# Designing a helical minibinder against a Pedobacter response regulator domain

A phenylalanine, set between a proline and an aspartate in a loop, is the landmark of this site on a response regulatory domain-containing protein from Pedobacter. Beside it runs a helix that mixes hydrophobic and acidic side chains. All structures and binding outcomes here come from computation, and none has been tested experimentally.

Target sequence: MAIGLFLYSFLMERIVIQETDPAVLEVLDISLTEAGFEVHATDHCAPDFLDIIAAKQPHLVVLDFKLSGKEAIEVCNQIKQRFPHLPIIAVSCNYNINQDYERHGFDDYIRKPFDLDLLVKILRKHIPKV

Starting 80-residue binder: MSEEELDEEEEEEVKKIIRQWLRVLKRVVKRYKEKGASESAIEEVLENLAKQLKDMFKDYDLDDFIKKVYEELMEQLFKQ

This is the structural model for those sequences.
């Protein structure tokens, strides 16, 4: 029976990931694709990010949380307004991300640089298997 | 006080992360080469990641380690 091979793309864990640094984005795209995710990688959020989310129907979104996080927080609010159950993970160099993520509506965070295997575990924690 | 133990164990975990990211970067470089990117474009991608690793790990004083791993990667890329 070959049903698993024919259905693997239907059953894939779908993510949208945004990262402005092209080298970091490429590392994430390759490593997460190799871990079995269907990845949509982008280096920006405007103007079409919510349309991308609607079209791709990801199981979660990963956002780059830079410095003060103002842009990421605004995008997170817009996503949650339109897709209130979609998990959003903040990725940040910011020392204070552990204090900031929850109050701004993010569901989890990871601090850069991160163990790529740990990243996979955090993402899967927020993706229901069923 | 065993702050020295914690620093050594933490440093080894951080080095593991650095090696992991740089090993993935070899596959990034392969993708750029397949697209016909110049050696200088590939070096720029590698330098940008090394810079980001240095920024991320500035509190651990691992710039020399990052530079060493970067140089090993560059050597592997030119050994063909």
């Amino acid at each position: 029976m070959a049903i698993g091979l024919f259905l693997y793309s239907f059953l894939m864990e779908r993510i949208v990931i945004q990262e402005t640094d092209p080298a970091v984005l490429e590392v994430l795209d390759i490593s997460l694709t190799e871990a079995g995710f269907e990845v949509h990688a982008t280096d920006h959020c405007a103007p079409d990010f919510l349309d991308i989310i609607a079209a791709k129907q990801p199981h979660l979104v990963v956002l780059d949380f830079k410095l003060s996080g103002k842009e990421a927080i605004e995008v997170c609010n817009q996503i949650k307004q339109r897709f209130p159950h979609l998990p959003i993970i903040a990725v940040s160099c910011n020392y204070n991300i552990n204090q900031d993520y929850e109050r701004h509506g993010f569901d989890d965070y990871i601090r850069k640089p991160f163990d790529l295997d740990l990243l996979v575990k955090i993402l899967r924690k927020h993706i229901p298997k069923v | 006080m065993s702050e020295e133990e914690l620093d050594e164990e933490e440093e080894e975990e951080v080095k593991k992360i650095i090696r992991q990211w740089l090993r993935v970067l070899k596959r990034v470089v392969k993708r750029y080469k397949e697209k016909g990117a110049s050696e200088s474009a590939i070096e720029e991608v590698l330098e940008n990641l090394a810079k980001q690793l240095k920024d991320m790990f500035k509190d651990y004083d691992l710039d020399d380690f990052i530079k060493k791993v970067y140089e090993e990667l560059m050597e592997q890329l030119f050994k063909q």

On the binder's first helix, Trp21 lies against target Val24, Val27, Leu28, Phe114 and Leu116, while Arg27 and Arg31 pair with acidic residues. From the second helix, Met56 and Phe57 rest on target Pro113. Changes always refer to the binder, and each trial is compared with the current lead, initially the starting design.

## 1. Glu3His

The Glu3His variant's predicted engagement with the target remains about steady. Neither side chain makes a lasting contact from this N-terminal loop, and the change is not kept.

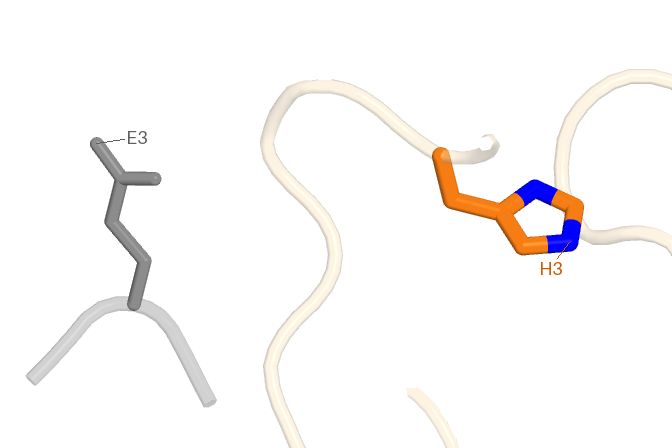
Glu3His, with the old binder laid onto the new pose, the old side chain gray and the new one orange; target residues, blue in close-ups, are too distant to appear. The close-ups each come from a single predicted structure, whose polar contacts are dashed; the description keeps to bonds found in a majority of the models.

## 2. Lys16His/Val24Ala

The Lys16His/Val24Ala mutation boosts predicted affinity. On the first helix, His16 replaces a salt bridge to target Asp115 with a hydrogen bond. Ala24 only grazes target Val27 and Ile30, where valine packed, and binder Tyr32 gains a hydrogen bond to target Glu26. A smaller side chain may let the helix settle differently, though either change could be responsible. Both enter the current lead.

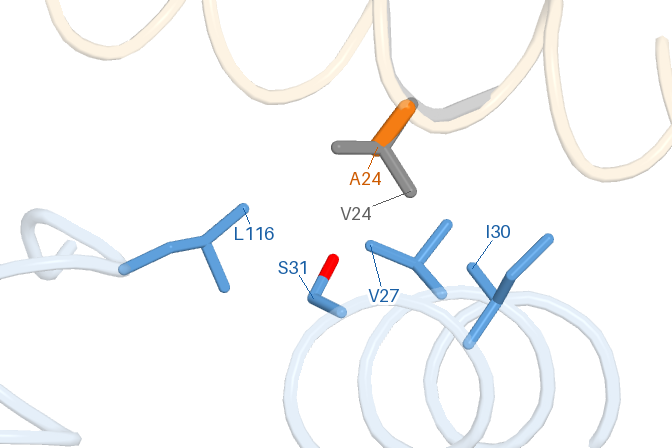
Val24Ala beside target Val27, Ile30, Ser31 and Leu116.

## 3. Ile17Val/Arg27Tyr/Tyr32Pro/Gln52Met

With Ile17Val/Arg27Tyr/Tyr32Pro/Gln52Met, the binder is expected to bind far less tightly. Val17 still reaches the target loop, but Tyr27 cannot keep the salt bridge to target Glu34, and Met52 withdraws from target Asp21 and Val24. Pro32 loses target Glu26 and, lacking a backbone NH, may also distort its helix.

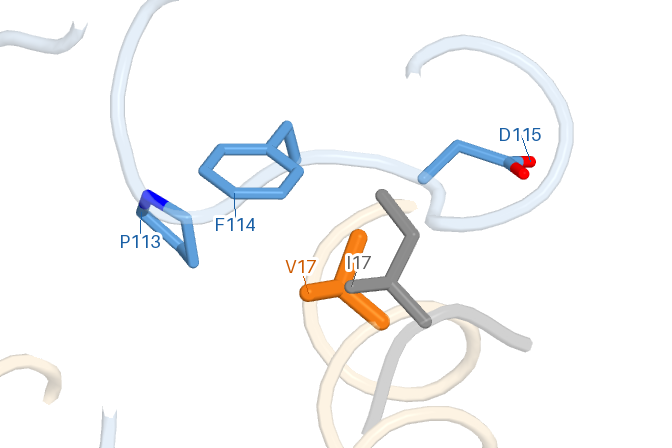
Ile17Val beside target Pro113, Phe114 and Asp115.

## 4. Val28Tyr/Arg31Tyr/Tyr32Lys/Phe57Asp

Predicted affinity for the Val28Tyr/Arg31Tyr/Tyr32Lys/Phe57Asp variant drops sharply. Tyr28 keeps target Glu26 but loses Val27 and Ile30, while positions 31 and 32 disengage. Asp57 offers target Pro113 a charge in place of an aromatic face and scarcely reaches it. The damage probably has several sources.

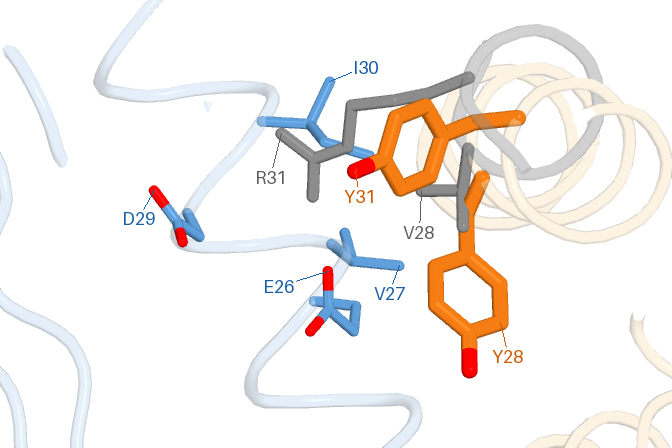
Val28Tyr and Arg31Tyr near target Glu26, Val27, Asp29 and Ile30.

## 5. Ile17Val/Ala24Asp/Tyr32Ser/Asn48Lys

The Ile17Val/Ala24Asp/Tyr32Ser/Asn48Lys variant's predicted engagement fades drastically. No reliable binding arrangement emerges, so we can only reason from the current lead. There, Asp24 would bring a charge close to hydrophobic target Val27 and Leu116, and Ser32 would probably fall short of target Glu26.

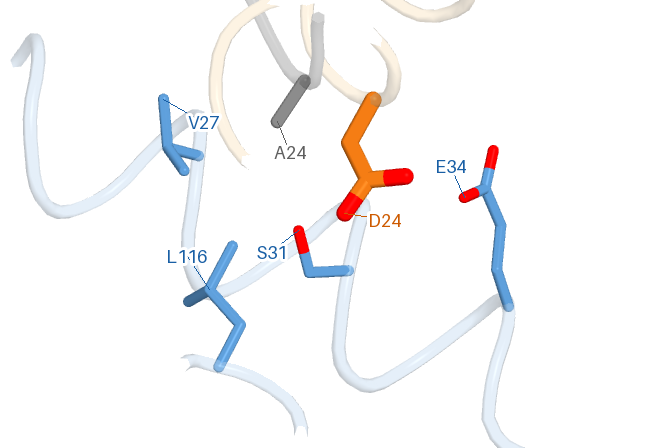
Ala24Asp, laid onto the earlier pose, near target Val27, Ser31, Glu34 and Leu116.

## 6. Arg27Ala

The Arg27Ala mutation compromises predicted affinity. Arginine both packs against target Glu34 and forms a salt bridge with it, whereas alanine hardly reaches it. Because this change stands alone, it shows that the long, positive side chain contributes in the model.

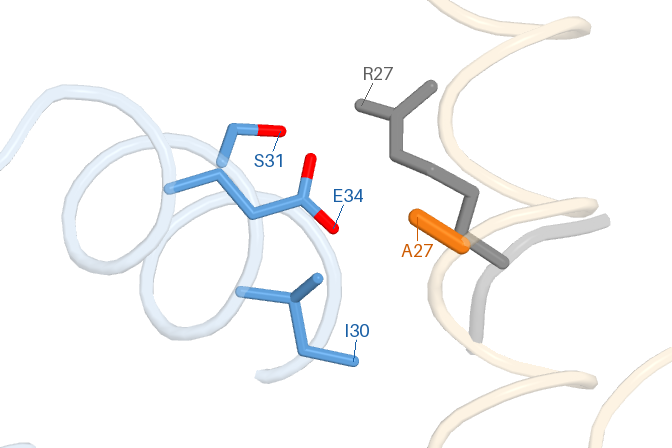
Arg27Ala facing target Ile30, Ser31 and Glu34.

## 7. Trp21Phe/Ala24Trp/Val28Tyr/Leu49Trp

With Trp21Phe/Ala24Trp/Val28Tyr/Leu49Trp, the binder is expected to bind much more weakly, and its placement becomes uncertain. Phenylalanine lacks the ring NH with which Trp21 can hydrogen-bond to the backbone of target Phe114. The other changes all add bulk around target Val27, so crowding is also plausible.

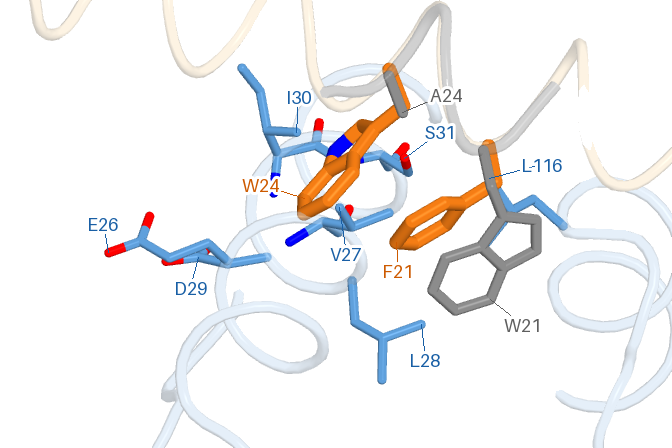
Trp21Phe and Ala24Trp, laid onto the earlier pose, against target Glu26 through Ser31 and Leu116.

## 8. Ile17Val/Gln52Met/Phe57Val/Tyr60Leu

Predicted affinity for the Ile17Val/Gln52Met/Phe57Val/Tyr60Leu variant goes down. Val17 still packs on the target loop, but Val57 only brushes target Pro113, Leu60 leaves it, and Met52 gives up target Asp21. Aromatic rings stack well against proline, so their removal may explain part of the decline.

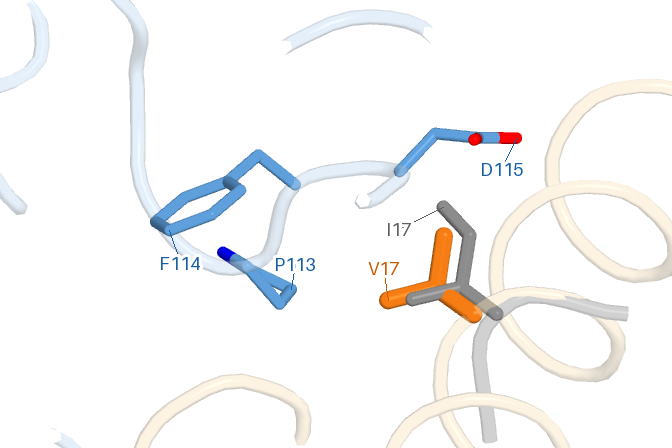
Ile17Val against target Pro113, Phe114 and Asp115.

## 9. Met1Ile/Arg27Val/Leu49Ala/Tyr60Asp

The Met1Ile/Arg27Val/Leu49Ala/Tyr60Asp variant's modelled engagement falls steeply, leaving no dependable pose. Valine cannot pair with target Glu34, and losing Arg27 has already proved costly. Ala49 would probably also surrender leucine's packing on target Ala23 and Val27, while Asp60 would put a charge near target Pro113.

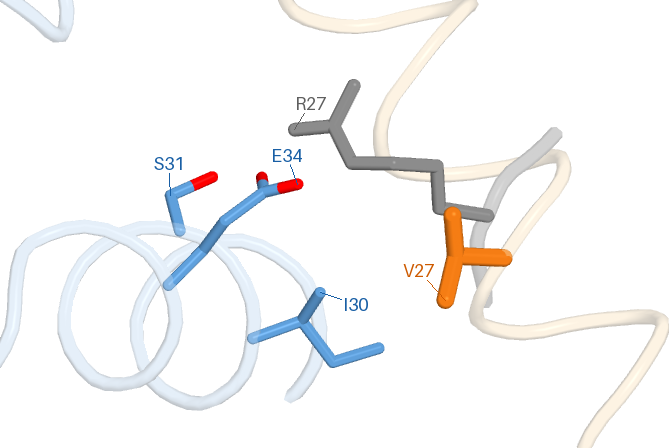
Arg27Val with target Ile30, Ser31 and Glu34.

## 10. Glu3His/Gln52Ser

The Glu3His/Gln52Ser mutation raises predicted affinity. On the second helix, Gln52 packed against target Asp21 and Val24; the shorter Ser52 hydrogen-bonds to Asp21, and binder Met56 now packs on Val24. His3 still has no steady contact and was neutral alone, which points to serine as the likelier cause. Both changes are carried forward.

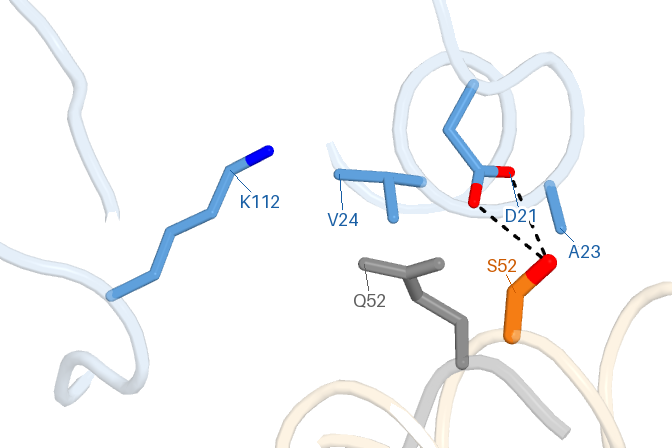
Gln52Ser among target Asp21, Ala23, Val24 and Lys112.

## 11. Leu49His

With Leu49His, the binder is expected to bind more tightly. Histidine preserves leucine's packing on target Ala23 and adds a hydrogen bond to target Glu26, although binder Arg31 loses its salt bridge to that glutamate. A ring that both packs and donates a hydrogen bond seems to suit this partly polar spot. His49 joins the current lead.

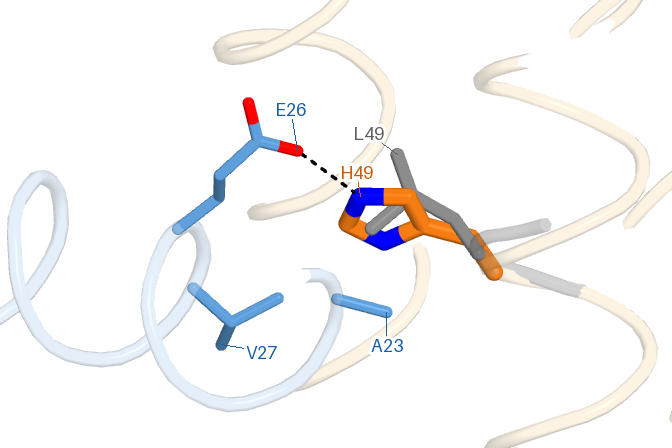
Leu49His next to target Ala23, Glu26 and Val27.

## 12. Lys26Glu/His49Leu

Predicted affinity for the Lys26Glu/His49Leu variant declines. Leu49 still packs on target Ala23 but cannot hydrogen-bond to target Glu26, consistent with the previous trial. Binder position 26 makes no lasting contact in either form, though added negative charge near an acidic site might contribute.

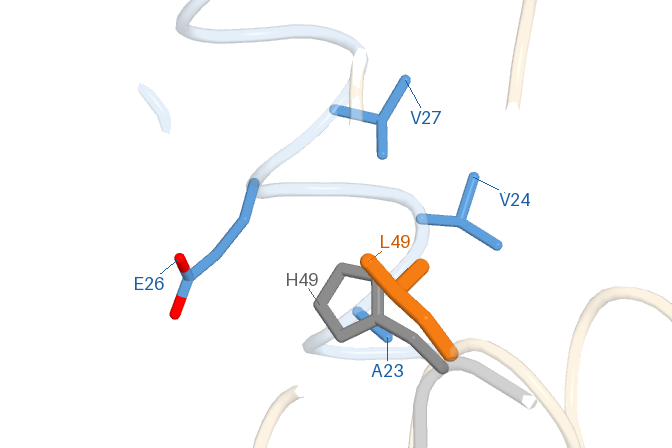
His49Leu next to target Ala23, Val24, Glu26 and Val27.

## 13. Ala24Leu/Arg27Lys

The Ala24Leu/Arg27Lys variant's predicted engagement weakens. Lys27 retains the salt bridge to target Glu34 and also packs on Ile30. Leu24 meets target Ser31 instead of Val27, where alanine packs in the current lead. Bulk at position 24 is a reasonable suspect, but the changes are not separated.

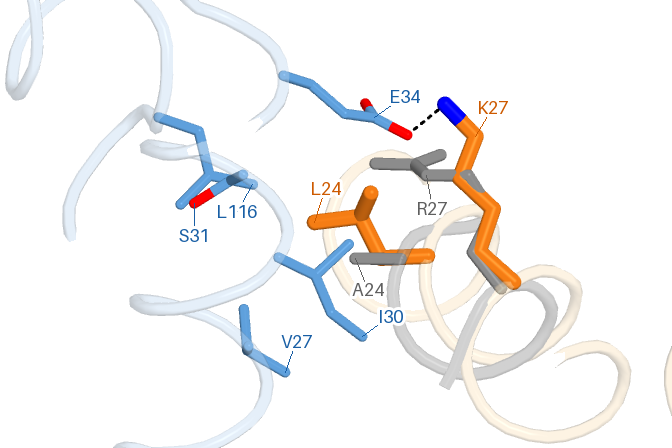
Ala24Leu and Arg27Lys near target Val27, Ile30, Ser31, Glu34 and Leu116.

## 14. Asp55Lys

The Asp55Lys mutation leaves predicted affinity essentially intact. This second-helix position has no stable target partner with either charge, and the current lead stands.

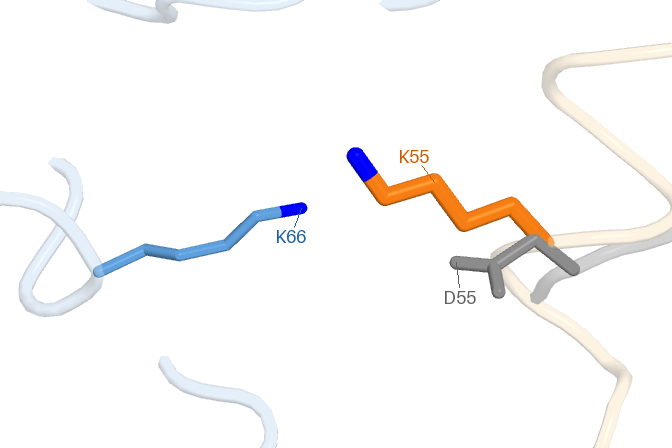
Asp55Lys with target Lys66.

## 15. Trp21Tyr/His49Tyr

With Trp21Tyr/His49Tyr, the binder is expected to bind far less tightly. Tyr21 keeps target Val27 but loses Val24, Phe114 and Leu116, along with the backbone hydrogen bond. Tyr49 packs on target Ala23 and Val27 and bonds to the Ala23 backbone, but abandons Glu26. Losing tryptophan's broad footprint probably matters most, though neither change is tested alone.

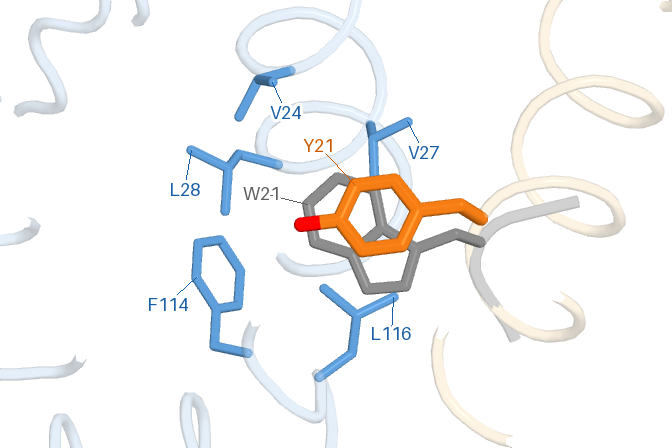
Trp21Tyr amid target Val24, Val27, Leu28, Phe114 and Leu116.

## 16. Glu44Ala

Predicted affinity for the Glu44Ala variant stays about the same. Neither residue engages the target from this part of the second helix, and the change is set aside.

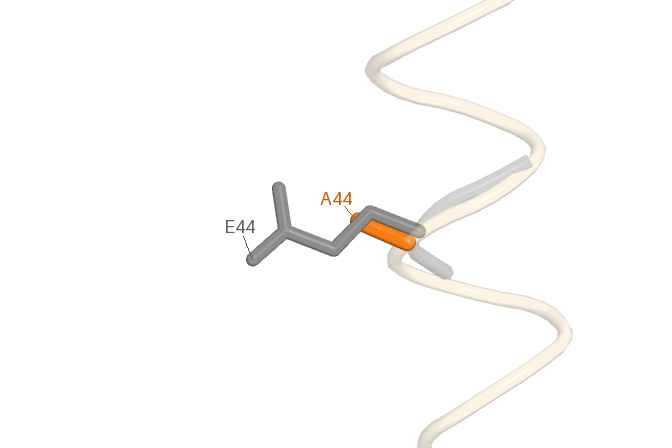
Glu44Ala, with no target residue near enough to draw.

## 17. Met1Pro/Glu8Pro/Val29Ala/Asp55Lys

The Met1Pro/Glu8Pro/Val29Ala/Asp55Lys variant's predicted engagement intensifies, and all four changes are kept. None makes a steady target contact, and Asp55Lys was neutral alone. Elsewhere, binder Arg31 pairs with target Asp29, Arg27 packs on Ile30 and Leu53 on Ala23, while binder Gln20 loses a hydrogen bond to target Asp117. The helices may have shifted subtly, but the contacts do not reveal how these changes help.

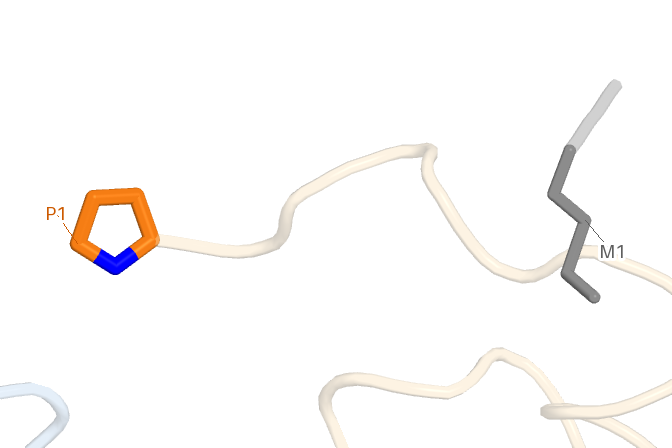
Met1Pro, with the old binder laid onto the new pose and no target residue within drawing range.

## What this target wants from a binder

The design from trial 17 is the best overall, with a confidently modelled interface and far better predicted binding than the start.

Final sequence: PSHEELDPEEEEEVKHIIRQWLRALKRVAKRYKEKGASESAIEEVLENHAKSLKKMFKDYDLDDFIKKVYEELMEQLFKQ

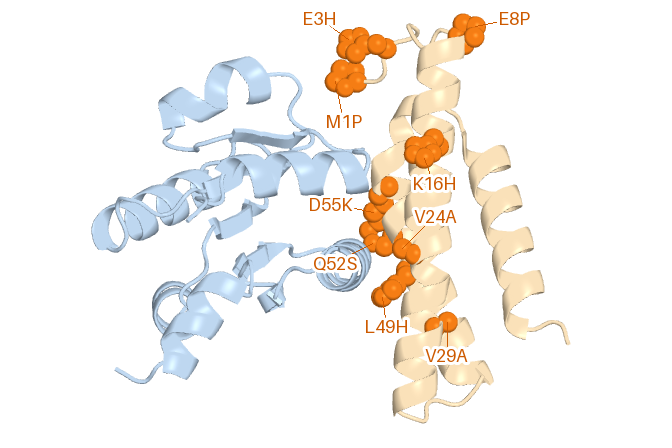
The final complex, with the target pale blue, the binder pale orange and side chains that differ from the start as orange spheres.

The predictions favor tryptophan at binder position 21, spanning the hydrophobic patch and bonding to the backbone of target Phe114. Around it they favor a small residue at 24 and compact hydrophobic ones, Ile17 and Val28. Phe57 and Tyr60, with Met56, cover target Pro113. These preferences rest on combined changes or on contacts alone.

The acidic rim favors positive charges and hydrogen-bond donors. Single changes support binder Arg27 at target Glu34 and His49 at target Glu26. The final model also pairs binder Ser52 with target Asp21, Tyr32 with Glu26, Arg31 with Asp29, and His16 and Gln20 with Asp115.

The predictions argue against replacing Trp21, adding bulk or charge at 24, enlarging 28, removing the positive charge at 27, or stripping the aromatics from 32, 57 and 60. Single changes at the non-contacting positions 3, 44 and 55 make little predicted difference, although changes away from the interface can help in combination.